# Nanobody edits against an archaeal PUA-like domain protein

The target is the rRNA small subunit methyltransferase F RNA-binding PUA-like domain-containing protein from Thermococci.

Target sequence, possibly a single domain: MDVRELLIEQYGYAPDDLVLEVRGKRIYAYKPCELKEEGHEGIYIGAIEKDGIRLTIEGAFIIGPKAEKNVIELDDEKARAWMSGKDVEVGVKGNAWVILKWRNFWLGGGKLVDGVVKNYVPKERRLVL

Starting nanobody, numbered sequentially along the chain: EVQLVESGGGLVQPGGSLRLSCAASGVTSGPLLMGWFRQAPGKGREFVATHANIFGLSRTNYADSVKGRFTISRDNAGNSVYLQMNSLRAEDTAVYYCLFLVRDASDPDEQYFYWGQGTQVTVSS

Predicted structure:
């Protein structure tokens, strides 16, 4: 399945000016002229999951500004909770990977499950002692 | 492992200034997003300022209550973030926490938010 078609289906947009390369489940984005450089090339923008594409913060910053769907806006309180590793109640029904927008930032991808965006941070990785 | 250490807090009179610093250790690349939140006694932790520079896109946000008085900045290496606080008011009294979003050094799939331990700012005559 073409990753551009998946992005368009899920978010309504795929970048036309970038080359997209899939390595395993990971999606990397390159500018065409940058493909000749050695070393670390491309930006990791997302992963192909069973039920759609989960975006990294880089992917969300690239796709979010032009995305036509599956964008959830967070207020300051919900953004703080998200950044603390918590799930966030948003009151929007559906089951999909979504982009989280807060002010003029895109905070990456999250999994919407019936009114709640699930945080991907494991409990052991949260800064709570 | 990633650790964030805030410094620069203290007691200051209304109208005074303080500069908070937050240094990150255990990072191999600069943070993707950095910021400051604060928590006054008996209240929740609230947004103060954030900055991100991702894929050449630089963005900065401030809470309305601090616009024009506070300035977020970073050093050239990107491992430290600062908050210059001018024209301080009693309502700025809080514990200030820095926040970094960092990509895991060993696993590029992992991006995590890290919080500092906090530094106390007290604005009192």
């Amino acid at each position: 399945m073409d990753v551009r078609e998946l992005l368009i289906e899920q978010y309504g947009y795929a970048p036309d000016d970038l080359v997209l390369e899939v390595r395993g489940k990971r999606i990397y984005a390159y500018k065409p002229c940058e493909l000749k450089e050695e070393g670390h090339e491309g930006i990791y923008i997302g992963a192909i999951e069973k039920d759609g594409i989960r975006l990294t913060i880089e992917g969300a910053f690239i796709i979010g500004p032009k995305a036509e769907k599956n964008v959830i806006e967070l207020d300051d309180e919900k953004a703080r909770a998200w950044m603390s590793g918590k799930d966030v109640e948003v009151g929007v029904k559906g089951n999909a990977w979504v982009i989280l927008k807060w002010r003029n930032f895109w905070l990456g991808g999250g999994k919407l499950v019936d009114g709640v965006v699930k945080n991907y941070v494991p409990k052991e990785r949260r800064l709570v002692l | 492992e990633v650790q964030l250490v805030e410094s620069g807090g203290g007691l200051v009179q209304p109208g005074g200034s303080l500069r908070l610093s937050c240094a990150a250790s255990g990072v191999t690349s600069g943070p993707l997003l950095m910021g400051w939140f604060r928590q006054a006694p008996g209240k929740g932790r609230e947004f103060v300022a954030t900055h991100a520079n991702i894929f050449g896109l630089s963005r900065t946000n401030y809470a309305d209550s601090v616009k024009g008085r506070f300035t977020i900045s970073r050093d050239n290496a990107g491992n430290s973030v600062y908050l210059q606080m001018n024209s301080l008011r009693a309502e700025d009294t809080a514990v200030y926490y820095c926040l970094f979003l960092v990509r895991d050094a060993s696993d590029p799939d992992e991006q995590y938010f890290y919080w500092g331990q906090g530094t106390q700012v007290t604005v009192s005559s």

All structures and outcomes described here come from computation, and none has been measured.

## A52G

A52G, in CDR2, is predicted to strengthen binding, and the mutant becomes the parent sequence. Ala52 rests against target Phe61 and Phe105, whereas glycine only grazes Phe105. The contacts do not explain the gain, though glycine may let the loop settle more easily beside these rings.

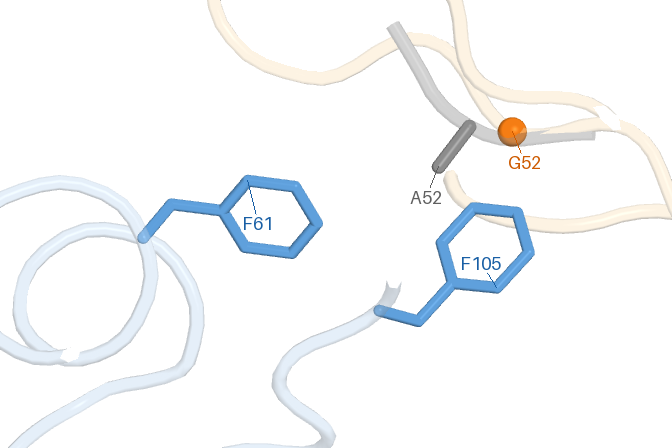
A52G beside target Phe61 and Phe105, with the old side chain gray, the new one orange and target residues blue. Here and below, any dashes link polar atoms that lie close in one sampled model; a bond that most other predictions lack is treated as absent in the text.

## L32K

L32K, in CDR1, is predicted to weaken binding sharply and is dropped. Leu32 only brushes target Ile57, and lysine finds no stable partner. Binder Arg59 and Asn61 also lose their hydrogen bonds to target Asn104. An unpaired charge near a nonpolar surface may be the cost.

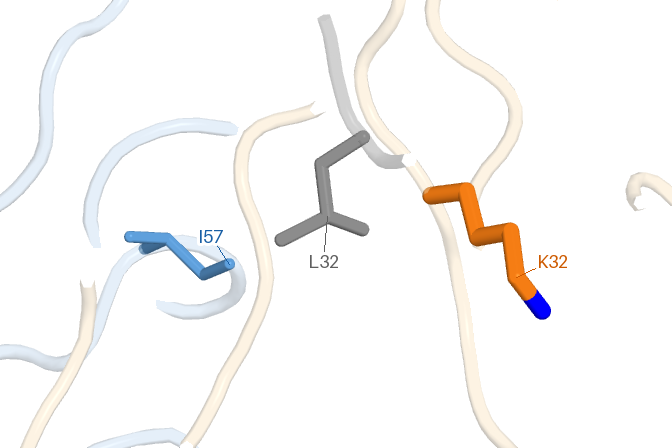
L32K with target Ile57.

## R59Y

A large predicted weakening of binding follows R59Y in CDR2, so the parent sequence stays. Arg59 lies against target Asn104 and Phe105 and hydrogen-bonds to the Asn104 backbone. The mutant cannot be placed reliably on the target, so tyrosine's contacts are unknown.

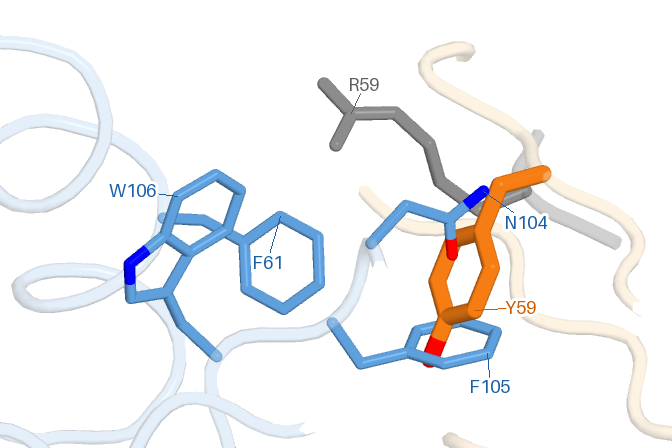
R59Y laid onto the parent's pose, with target Phe61, Asn104, Phe105 and Trp106.

## L33F

L33F, in CDR1, is predicted to weaken binding and is not kept. Phenylalanine retains leucine's contact with target Phe105 and reaches Leu107 as well. However, binder Phe47 leaves target Asp76, and binder Tyr62 loses its backbone hydrogen bond to target Arg103. The ring may gain its local contact at the expense of the framework's fit.

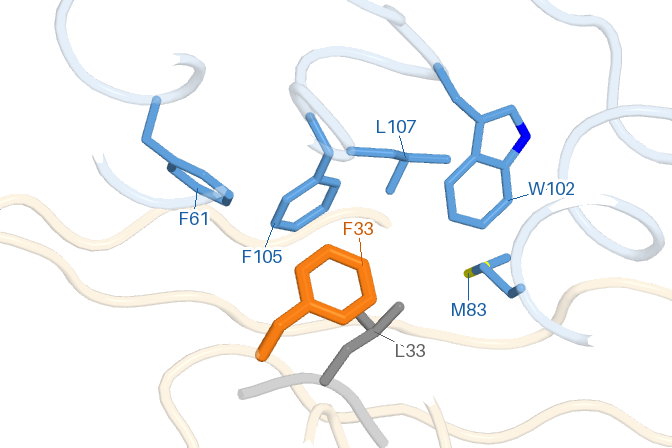
L33F among target Phe61, Met83, Trp102, Phe105 and Leu107.

## T50Y

With T50Y in CDR2, binding is predicted to strengthen, and the edit joins A52G in the parent sequence. Threonine touches target Trp102 and Phe105. Tyrosine keeps both, extends to Arg103, and hydrogen-bonds to the Asn104 side chain and the backbone of Asn104 and Phe105. Its ring appears to suit the aromatic surface while bringing a hydroxyl within reach of the target's loop.

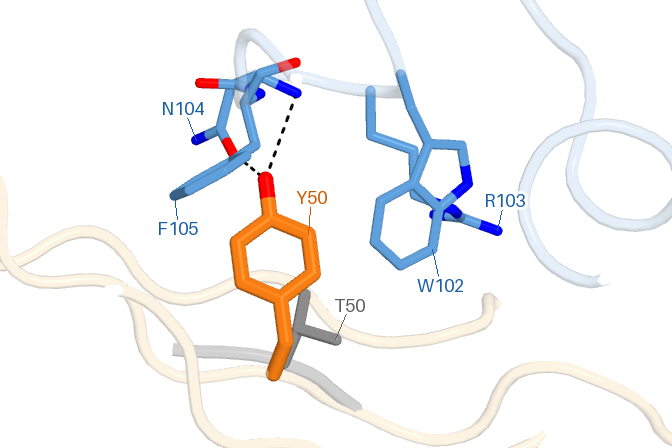
T50Y with target Trp102, Arg103, Asn104 and Phe105.

## D109Y

D109Y, in CDR3, leaves predicted binding about the same and is not carried forward. Asp109 forms salt bridges with target Arg26 and Arg54 and a hydrogen bond with Tyr44. Tyrosine instead lies against target Arg26, Tyr28 and Tyr44. The new packing plausibly offsets the lost charge pairing.

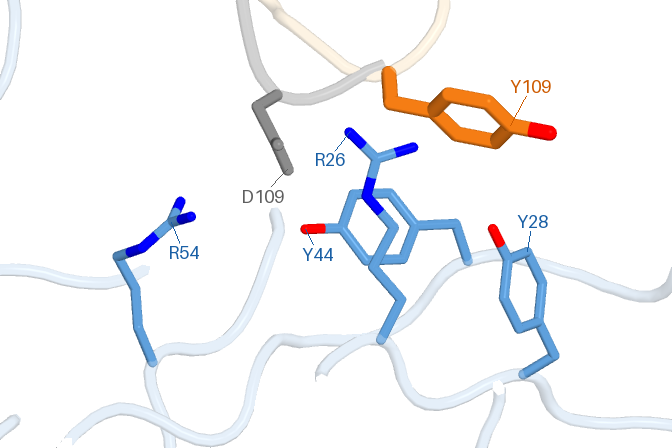
D109Y with target Arg26, Tyr28, Tyr44 and Arg54.

## R59Y with Tyr50 present

On the T50Y/A52G parent, R59Y is again predicted to weaken binding greatly and is discarded. Here Arg59 touches target Phe61 and still bonds to the Asn104 backbone, while the mutant has no dependable binding position. A rigid ring probably cannot reproduce arginine's flexible reach to that backbone.

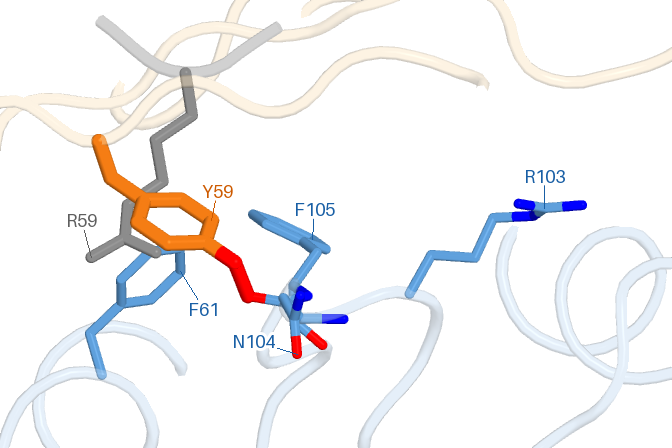
R59Y with target Phe61, Arg103, Asn104 and Phe105.

## L33V

L33V is predicted to weaken binding substantially, and Leu33 stays. Valine touches target Phe61 as well as Phe105, but the nanobody shifts. Framework Phe37 leaves target Arg80 and Met83, and binder Arg45 loses its backbone hydrogen bond to Arg80. The shorter side chain may reach the target only by sacrificing these contacts.

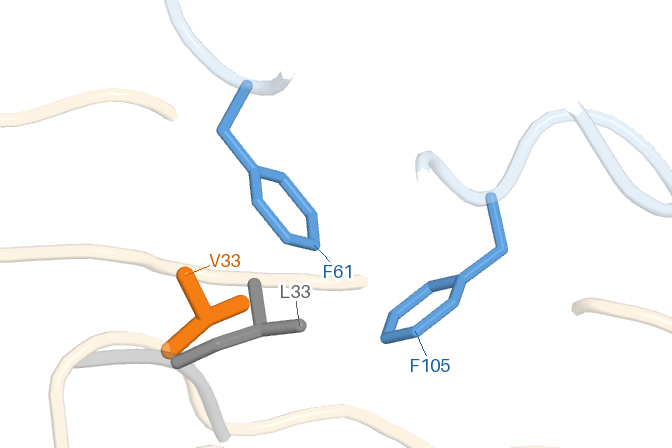
L33V with target Phe61 and Phe105, the parent laid onto the mutant's pose.

## L33W

Predicted binding also weakens greatly with L33W, which is set aside. Tryptophan contacts target Phe61 and Phe105, while binder Arg45 parts from target Arg80 and binder Phe47 from target Asp76. Valine, phenylalanine and tryptophan all cost framework contacts, which suggests that leucine's size and shape matter more than added nonpolar surface.

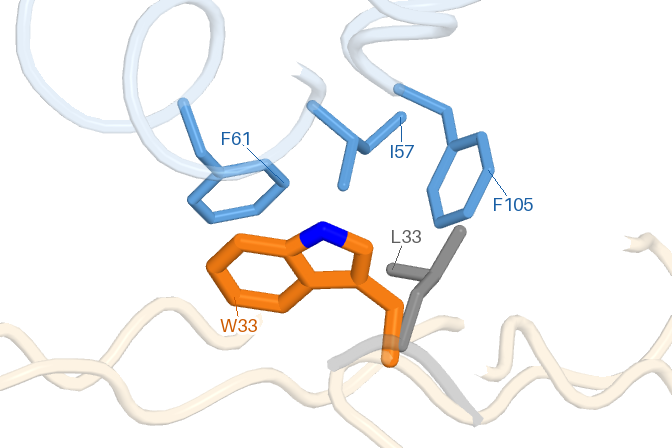
L33W with target Ile57, Phe61 and Phe105, the parent laid onto the mutant's pose.

## Y50N

Y50N is predicted to weaken binding markedly, so the parent sequence keeps Tyr50. Asparagine still touches target Trp102 and Phe105, but loses Arg103 and tyrosine's hydrogen bonds to the target. The amide seems too short to make those bonds, and it offers less surface to the aromatic rings.

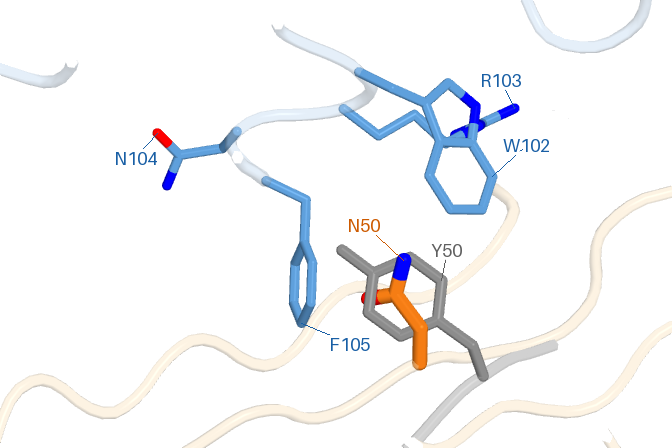
Y50N with target Trp102, Arg103, Asn104 and Phe105.

## F55L

F55L, in CDR2, is predicted to strengthen binding and enters the parent sequence. Leucine meets the same target residues as phenylalanine: Ile43, Glu58 and Ile62. Meanwhile, binder Tyr50 exchanges its hydrogen bonds to target Asn104 for one to the Arg103 backbone, which binder Asn61 now also bonds to. The smaller side chain may fit better between the isoleucines and let CDR2 adjust.

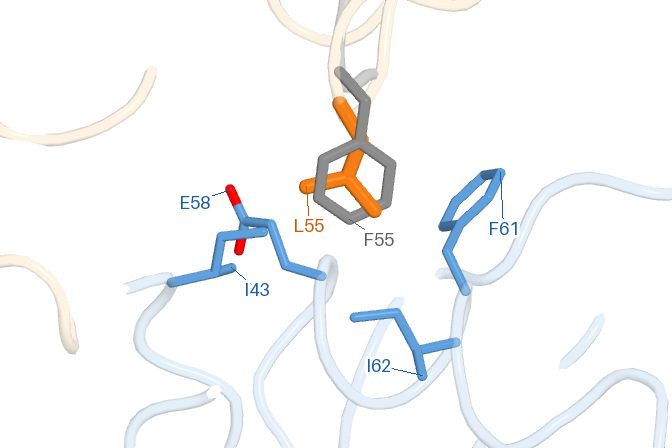
F55L with target Ile43, Glu58, Phe61 and Ile62.

## Q111N

For Q111N in CDR3, the prediction is a steep weakening of binding, and the edit is dropped. Gln111 rests on target Ile57, whereas the shorter asparagine touches and hydrogen-bonds to Glu58. The nanobody moves, separating binder Leu33 from target Phe105 and binder Phe37 from target Arg80 and Met83. The new bond apparently does not repay these losses.

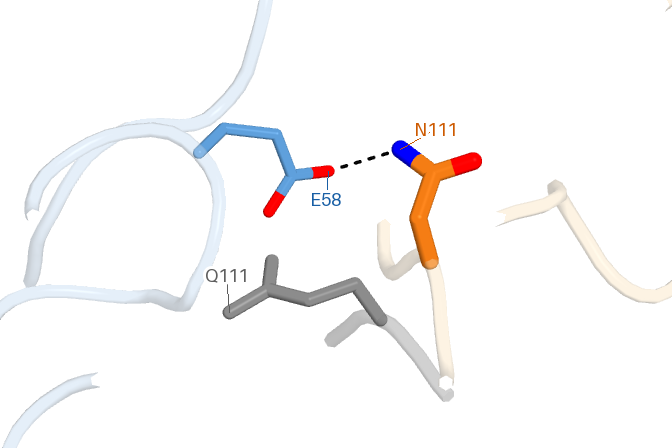
Q111N with target Glu58, the parent laid onto the mutant's pose.

## Y50D

Y50D is predicted to weaken binding severely and is not retained. Aspartate contacts only target Phe105, giving up Trp102, Arg103 and the hydrogen bonds to the target's backbone. The binder shifts, and its Phe37 leaves target Arg80 and Met83. A short, charged side chain is probably a poor match for aromatic rings and backbone carbonyls.

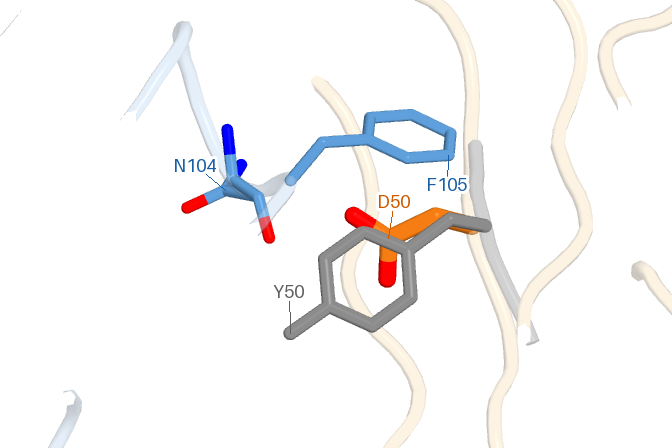
Y50D with target Asn104 and Phe105, the parent laid onto the mutant's pose.

## Y50Q

Y50Q likewise gives a large predicted weakening of binding, leaving the parent sequence unchanged. Glutamine touches only target Phe105, and the binder slides so that its Phe37 and Arg45 come away from target Arg80. Neither extra length over asparagine nor a neutral amide restores the interface, suggesting that tyrosine's ring, its hydroxyl placement or both are needed.

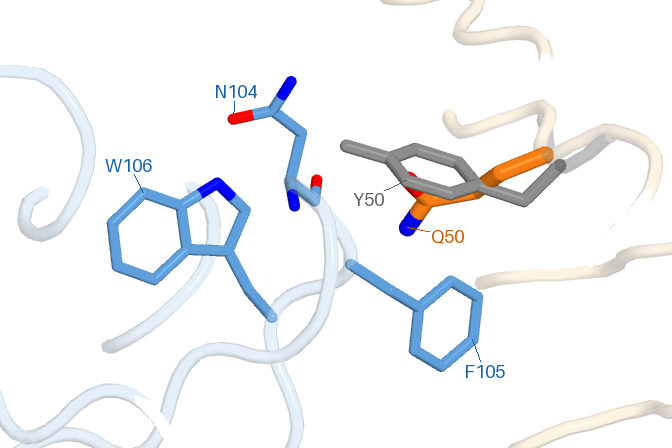
Y50Q with target Asn104, Phe105 and Trp106, the parent laid onto the mutant's pose.

## L32G

L32G is predicted to make little difference to binding and is not adopted. Leucine skims target Ile57 and Phe105, and glycine skims only Phe105. Since the side chain appears dispensable, the earlier L32K penalty more likely reflects the added lysine than the missing leucine.

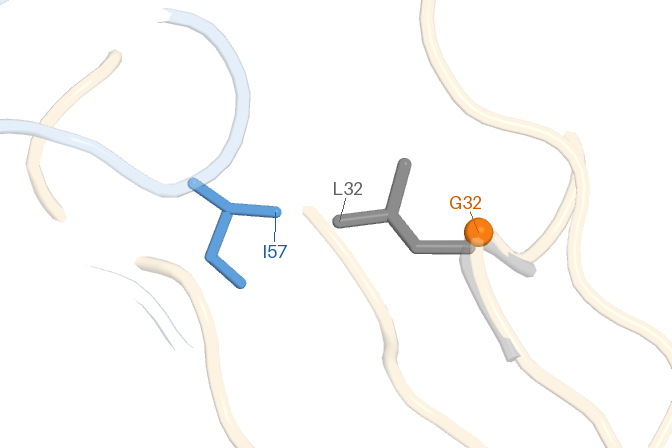
L32G with target Ile57.

## The resulting design

The best design is T50Y/A52G/F55L, with every retained edit in CDR2. It is predicted to bind far more strongly than the starting nanobody, and its interface is modelled with confidence.

Final sequence: EVQLVESGGGLVQPGGSLRLSCAASGVTSGPLLMGWFRQAPGKGREFVAYHGNILGLSRTNYADSVKGRFTISRDNAGNSVYLQMNSLRAEDTAVYYCLFLVRDASDPDEQYFYWGQGTQVTVSS

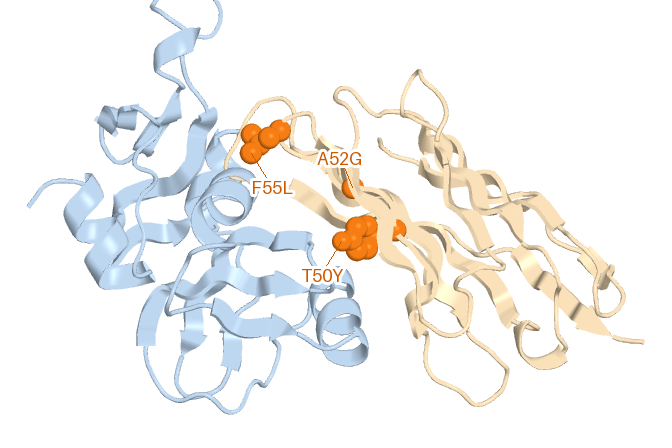
The final complex, with the target pale blue, the binder pale orange and the T50Y/A52G/F55L positions as orange spheres.

## What the predictions favor

The predictions favor a binder that covers the target's Trp102–Phe105 segment and hydrogen-bonds to its backbone. Binder position 50 does best as tyrosine, which supplies both packing and bonding, and position 59 favors arginine over tyrosine. Leucine is preferred at 33, against target Phe105, and at 55, against target Ile43 and Ile62. Glycine outperforms alanine at 52, and glutamine outperforms asparagine at 111, beside target Ile57.

Framework residues Phe37, Arg45 and Phe47 engage the target surface around Asp76, Arg80 and Met83. They are not themselves edited, but many mutants with weaker predicted binding lose some of these contacts. Binder position 109 is more tolerant, accepting either aspartate or tyrosine near target Arg26 and Tyr44, and position 32 accepts leucine or glycine.

The predictions disfavor lysine at 32, tyrosine at 59, valine or an aromatic ring at 33, and asparagine, aspartate or glutamine at 50. More generally, they disfavor a new local contact that comes at the cost of the framework's fit on the target.